Scientist: The target is the IST1 homolog from rosids: MSMLDSFFSKGFKAAKCKTLLKLTIPRIKLLRNRREIQIKQMRRDIAKLLETGQEATARIRVEHIIREEKMMAAQEILELFCELIAVRLPIIEAQRECPLDLKEAISSVCFAAPRCADLPELLQVQMLFVSKYGKEFVAAATELMPDCGVNRQRI

The starting design is a 68-residue minibinder: DKKDKKDDDDDDDDDDDKKIEKKIERIRLKLFELIVQVRKGDTGDSTKKTWKEIEKLFDKALKLVDKQ

This is the structural model for those sequences.
């Protein structure tokens, strides 16, 4: 394998990345729609559990709702990051280094990819960012290493 | 199978990117329909059917993306 082939290989497939992000955004909206329906039903179930004196079971169900709401909030933030990345793909493509004002968005998507099985497009997006910025950049994000750009409080 | 007649395969037999973009647009339209249904309080069989149609469109789009 020659150095010329490596230099001229397609490093970052911006069109594929855009397609995957354009699929991820409506998938997040679809999942949010489903979770909202599920949470409404869980609240009705909790009311019945309280009426029948099943307080311990009701508390467990409240904890489940809280976790689902946190997941929805996190995925809402991911939706915004996916939109920002998709709009800014020309800038991402034109620069070798990750744009500083996009580092949080890109790193957060990389962090979320292995943690959101219900967003399968993100694993492919993560792999595309491996090809653009290298395995060490992406690993720093997925492992939440210092200065990776991921905001732990937001995610 | 009944919905394949909406696909126009004559236009771009070699360009999977255009096929994928058409599916993304169909997903967006169906998702808008679903959101309206749920906002009206419709959570019954019609909404479940729309949901499954969207999931099938995602599966088809991802298979095309994987071929790239």
């Amino acid at each position: 394998m020659s150095m010329l082939d490596s230099f001229f290989s397609k490093g970052f497939k911006a069109a594929k990345c855009k397609t995957l992000l354009k699929l991820t955004i409506p998938r997040i909206k679809l999942l949010r729609n489903r979770r909202e329906i599920q949470i409404k039903q869980m609240r009705r179930d909790i009311a019945k559990l309280l009426e029948t004196g099943q307080e311990a079971t009701a508390r467990i169900r409240v904890e489940h709702i809280i976790r689902e709401e946190k997941m929805m909030a996190a995925q809402e933030i991911l939706e915004l990051f996916c939109e920002l990345i998709a709009v800014r793909l020309p800038i991402i493509e034109a620069q070798r280094e990750c744009p500083l004002d996009l580092k949080e968005a890109i790193s957060s998507v990389c962090f979320a990819a292995p943690r959101c099985a219900d967003l399968p497009e993100l694993l492919q997006v993560q792999m595309l960012f491996v090809s653009k910025y290298g395995k060490e950049f992406v690993a720093a994000a997925t492992e939440l290493m210092p200065d990776c750009g991921v905001n732990r409080q937001r995610i | 199978d009944k919905k394949d007649k909406k696909d126009d395969d004559d236009d771009d037999d070699d360009d999977d990117d255009k096929k994928i973009e058409k599916k993304i647009e169909r997903i967006r339209l169906k998702l808008f329909e679903l959101i309206v249904q749920v906002r009206k309080g419709d959570t019954g069989d019609s909404t479940k059917k729309t949901w499954k149609e969207i999931e099938k469109l995602f599966d088809k789009a991802l298979k095309l993306v994987d071929k790239q």

How does it sit?

Colleague: Its second and third helices lie against a helical face of the target, covering L20, L23, P26, L30 and I37. Binder E21 and E55 form salt bridges with target K22 and R34, respectively. All structures and outcomes here are computed predictions, with no binding measurements behind them.

Scientist: Binder F58 rests on target L23, P26 and R27. Suppose F58L is introduced. What happens to binding?

Colleague: It is predicted to improve, making this the working design. Leucine keeps target L23 and R27, while binder D59 gains a salt bridge to that arginine and binder L62 reaches target P120. The smaller side chain may let the helix settle better.

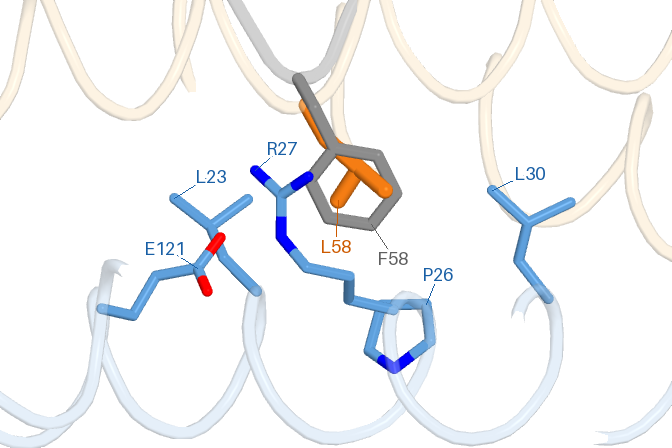
F58L near target L23, P26 and R27, with the old side chain gray, the new one orange and target residues blue. The close-ups each come from a single predicted structure, whose polar contacts are dashed; a bond that most other predictions lack is treated as absent in the text.

Scientist: Binder E21 pairs with target K22, I24 touches target K22 and L23, L34 meets target N33, and T43 meets target I37. Does E21P+I24V+L34A+T43F make the association less stable?

Colleague: Yes, far less in the prediction, which finds no reliable pose. Proline may disrupt the second helix, but no mutation is isolated.

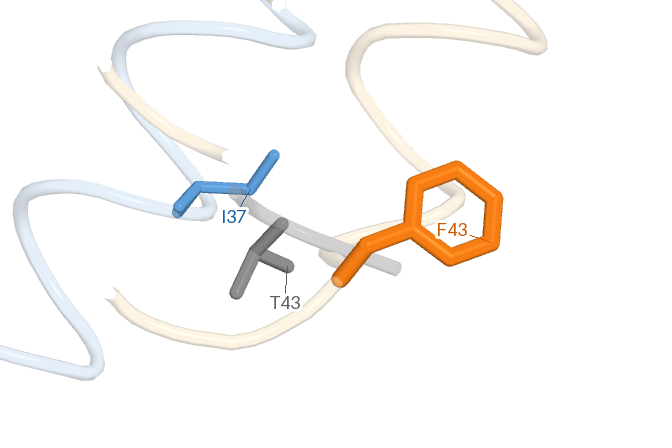
T43F beside target I37, with the variant overlaid on the earlier pose.

Scientist: Binder L31 lies against target P26, K29 and L30. Is L31F worth pursuing?

Colleague: No, predicted binding is worse. Phenylalanine keeps target K29 and L30 but loses P26, suggesting that a rigid ring fits this spot less well.

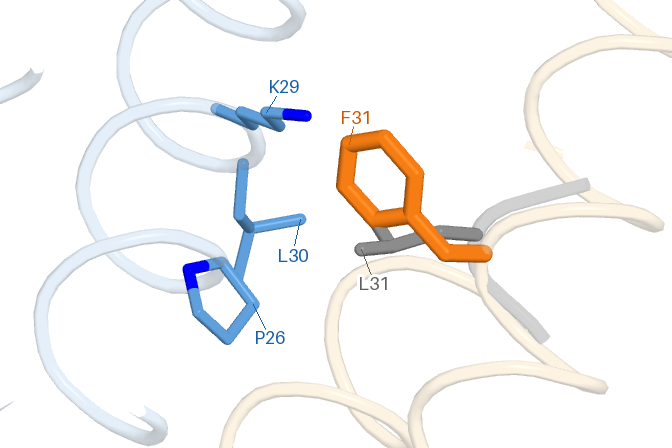
L31F among target P26, K29 and L30.

Scientist: Besides that leucine, binder I54 touches target L30, L58 touches target L23 and R27, and Q68 grazes target K13 and K16. What would L31Y+I54L+L58T+Q68V do?

Colleague: Binding is expected to weaken greatly. The pose shifts, tyrosine keeps only target P26, and threonine hydrogen-bonds to target R27. Binder positions 54 and 68 have no steady partner, so poorer packing probably contributes.

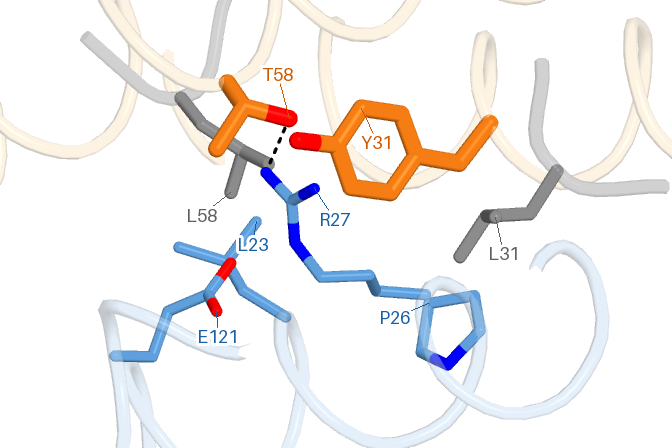
L31Y and L58T near target L23, P26 and R27, with the old binder overlaid on the new pose.

Scientist: Does Q68L, at the binder's tip where it brushes target K13 and K16, destabilize the association?

Colleague: No, modelled stability is about the same, and the mutation isn't kept. Leucine only skims the same lysines, presumably burying little surface.

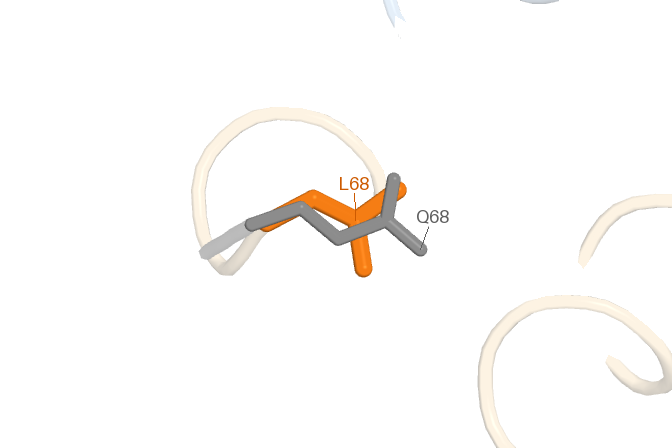
Q68L, with no target residue close enough to be drawn.

Scientist: Binder L62 sits against target P120 and E121. Is L62K worth pursuing?

Colleague: No, it is predicted to bind far worse. Lysine still touches both, and binder W51 gains packing on target N33, so the contacts don't explain the drop. Perhaps partly burying a charge costs more than the nearby glutamate repays.

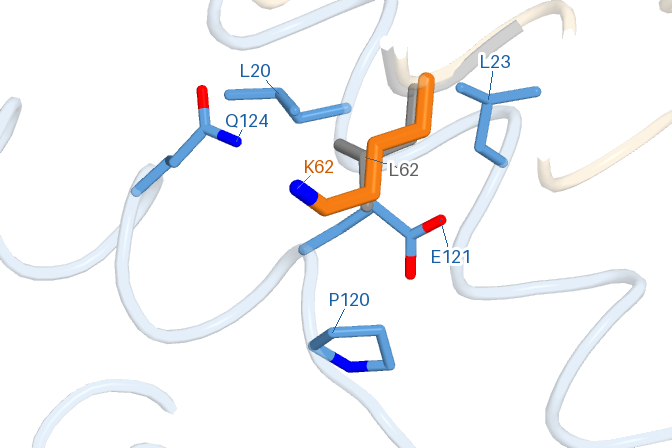
L62K near target P120, E121 and Q124.

Scientist: Binder V38 touches target I37, while W51 covers target L30, R34 and I37 and hydrogen-bonds to target N33. Suppose they change along with the leucines around target P26 and R27, as L31D+V38F+W51Y+L58E?

Colleague: Predicted binding falls sharply, with no dependable placement. Replacing two interface leucines with acids plausibly spoils the hydrophobic face, though the effects can't be separated.

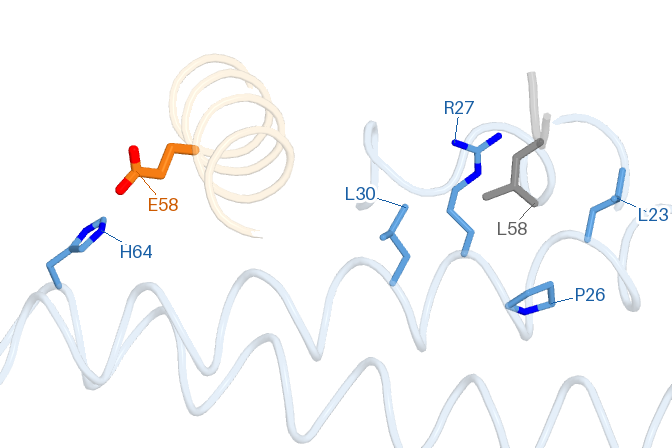
L58E near target L23, P26 and R27, with the variant overlaid on the earlier pose.

Scientist: E21H+L31F+L34Q+L58Q changes those same leucines, plus the binder's salt bridge to target K22 and its packing on target N33. Is the association less stable?

Colleague: Yes, much less by prediction, and no convincing pose emerges. Phenylalanine at 31 is already unfavorable alone, and the polar glutamines may add to the cost.

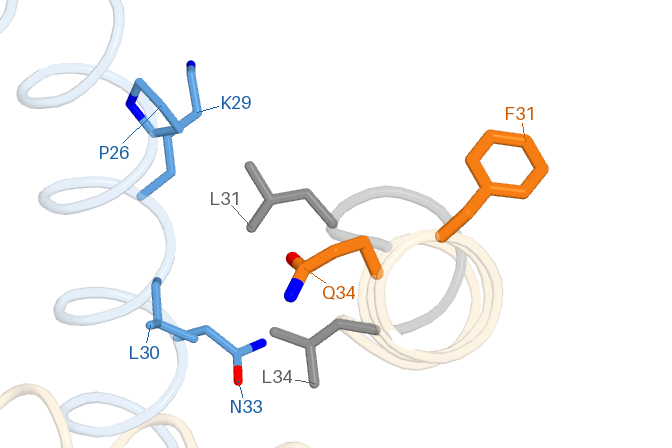
L31F and L34Q near target P26, K29, L30 and N33, with the variant overlaid on the earlier pose.

Scientist: Binder I27 touches target P26, and E55 pairs with target R34. L58 still meets target L23 and R27, and Q68 skims target K13 and K16. Is I27V+E55M+L58I+Q68E worth pursuing?

Colleague: No, computed binding is far worse. Valine keeps target P26, methionine meets target R27 and L30, isoleucine adds target P26, and glutamate grazes target K16. The lost salt bridge or isoleucine's different branching may outweigh the added contacts.

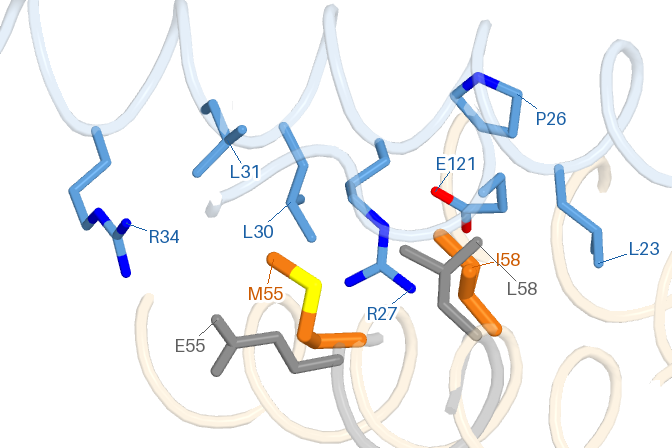
L58I and E55M near target L23, R27, L30 and R34.

Scientist: Binder L58 and A61 share target L23, L62 meets target P120 and E121, and V65 covers target K16, T19 and L20. What happens with L58F+A61M+L62S+V65K?

Colleague: Binding is expected to be much weaker, and the pose is uncertain. This round undoes F58L and makes two nonpolar contact residues polar, which probably undermines the third helix's packing.

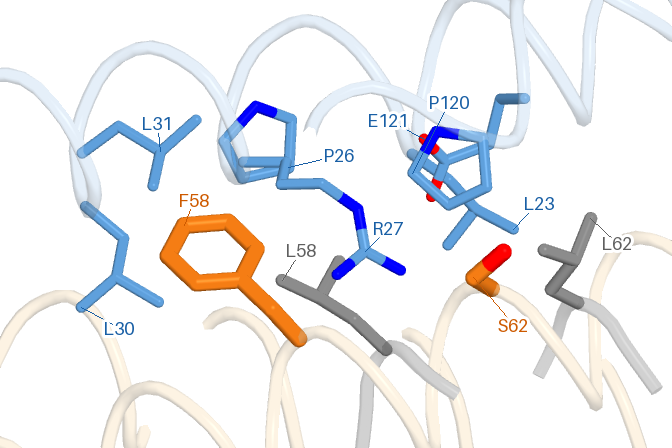
L58F and L62S near target L23, R27, P120 and E121, with the variant overlaid on the earlier pose.

Scientist: Binder W51 spans target L30, N33, R34 and I37. Does W51Q make the association less stable?

Colleague: No, it is predicted to become more stable, and W51Q joins F58L in the working design. Glutamine keeps only target L30 and R34, and binder L31 loses target L30. The contacts don't explain the gain, though a flexible polar residue may suit the neighboring arginine.

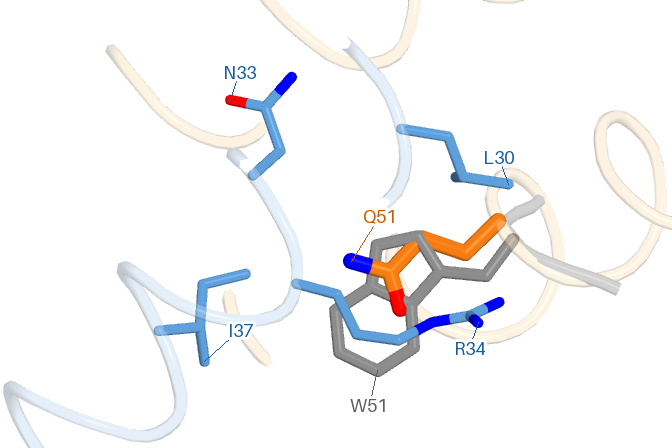
W51Q beside target L30, N33, R34 and I37.

Scientist: Binder Q68 still hardly reaches target K13 and K16. Is Q68L worth pursuing in this background?

Colleague: Not for binding, which is essentially unchanged in the prediction, so glutamine stays. A backbone hydrogen bond to target K13 appears but seems to add little.

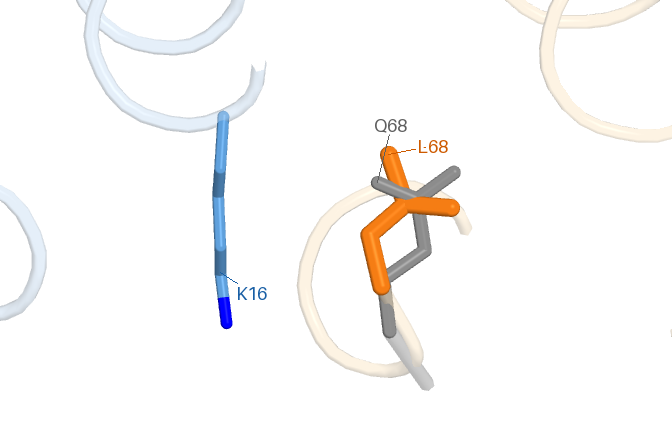
Q68L beside target K16.

Scientist: Suppose L58V shortens the binder side chain lying on target L23 and R27. What happens?

Colleague: Modelled binding weakens greatly. Valine touches target L23 and P26 but loses R27. It may be too short, and branching next to the backbone suits helices less well.

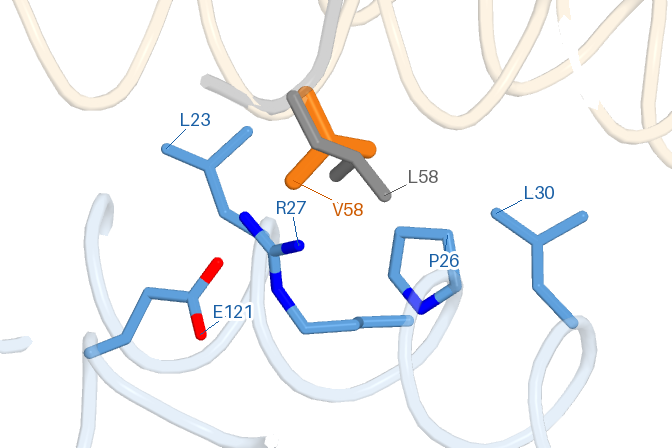
L58V near target L23, P26 and R27.

Scientist: Binder Q51 and I54 share target L30, L62 meets target P120 and E121, and D66 hydrogen-bonds to target Q124. Does Q51M+I54V+L62S+D66N destabilize the association?

Colleague: Yes, the predicted loss is large. The binder shifts, and none of the new residues holds a steady contact. Shrinking two hydrophobic anchors may be responsible.

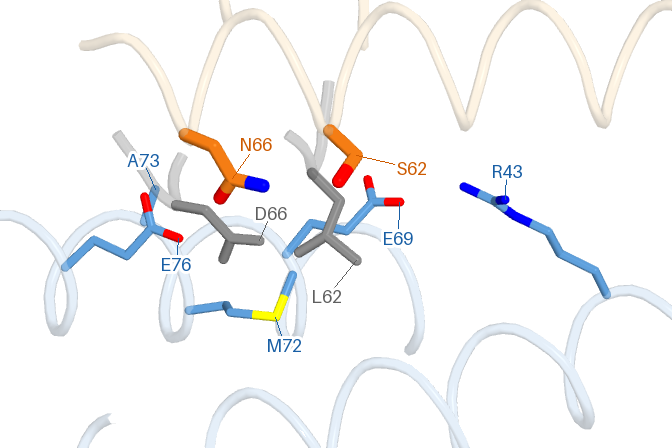
L62S and D66N with target R43, E69, M72 and E76, the old binder overlaid on the new pose.

Scientist: Binder D59 pairs with target R27, V65 touches target K16 and L20, D66 bonds to target Q124, and Q68 grazes target K13 and K16. Is D59N+V65A+D66T+Q68L worth pursuing?

Colleague: Yes, predicted binding is better, and all four enter the working design. Asparagine hydrogen-bonds to target R27, and alanine keeps target L20. Threonine and leucine make backbone hydrogen bonds to target K16, with leucine also lying against target K16 and T19. Binder I20 reaches that threonine too. The binder's end seems better seated, but no single mutation can take the credit.

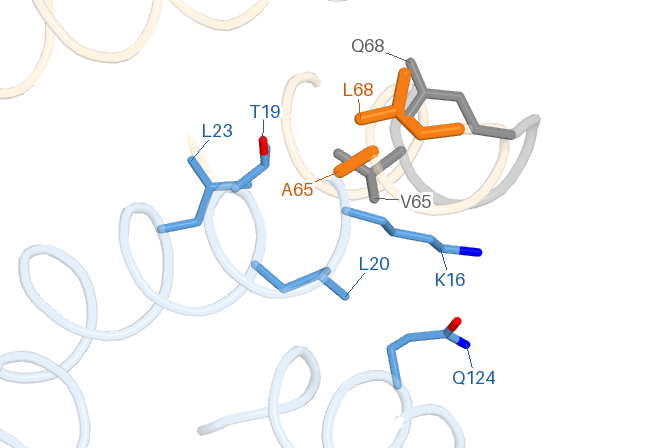
V65A and Q68L near target K16, T19 and L20.

Scientist: Binder L58 now covers target L23, P26 and R27. What would L58E do alone?

Colleague: Binding is expected to weaken. Glutamate forms a salt bridge with target R27 but leaves target L23 and P26, and the pose shifts. The charge pair apparently can't replace the nonpolar packing.

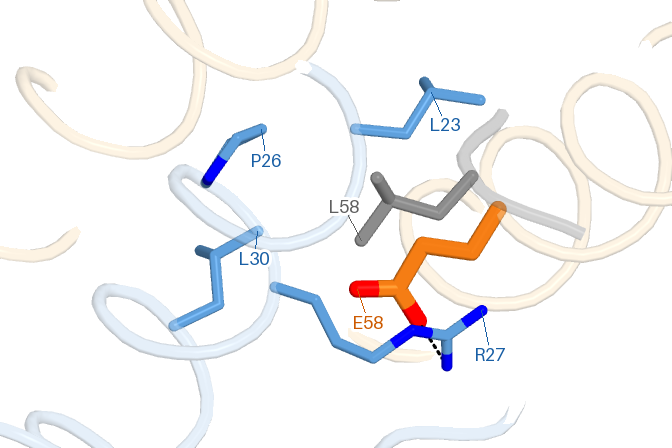
L58E near target L23, P26, R27 and L30.

Scientist: Binder K52 only brushes target R34. Does K52N make the association less stable?

Colleague: No, computed stability is about the same, and lysine stays. Asparagine hydrogen-bonds to target R34, and binder E55 gains target L30. The new bond may merely replace one with water.

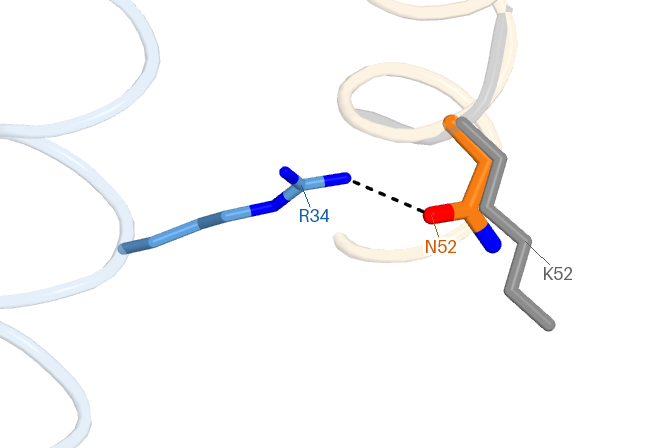
K52N beside target R34.

Scientist: Which design comes out best overall?

Colleague: The one carrying W51Q+F58L+D59N+V65A+D66T+Q68L: DKKDKKDDDDDDDDDDDKKIEKKIERIRLKLFELIVQVRKGDTGDSTKKTQKEIEKLLNKALKLATKL

It is predicted to bind far better than the start, with a confidently modelled interface.

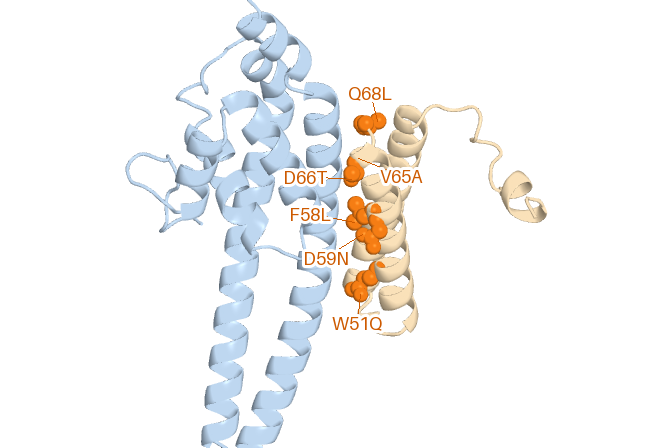
The final complex, with the target pale blue, the binder pale orange and side chains that differ from the start as orange spheres.

Scientist: So what does this target want from a binder?

Colleague: The predictions favor an aliphatic core with polar edges. Single mutations give the clearest support to binder leucines at 58, on target L23, P26 and R27; at 31, on target P26 and K29; and at 62, on target P120 and E121. Binder I24, I27, I54 and A61 fill out that face, though none is changed alone.

At the edges, the predictions favor glutamine over tryptophan at binder position 51, while E55 and N59 give target R34 and R27 polar partners. Binder N59, A65, T66 and L68 are favored as a group, with the chain's end against target K16, T19 and L20.

In the binder, they argue against phenylalanine at 31 or 58, valine or glutamate at 58, and lysine at 62. Even beside an opposite charge on the target, positions 58 and 62 are predicted to do better with leucine.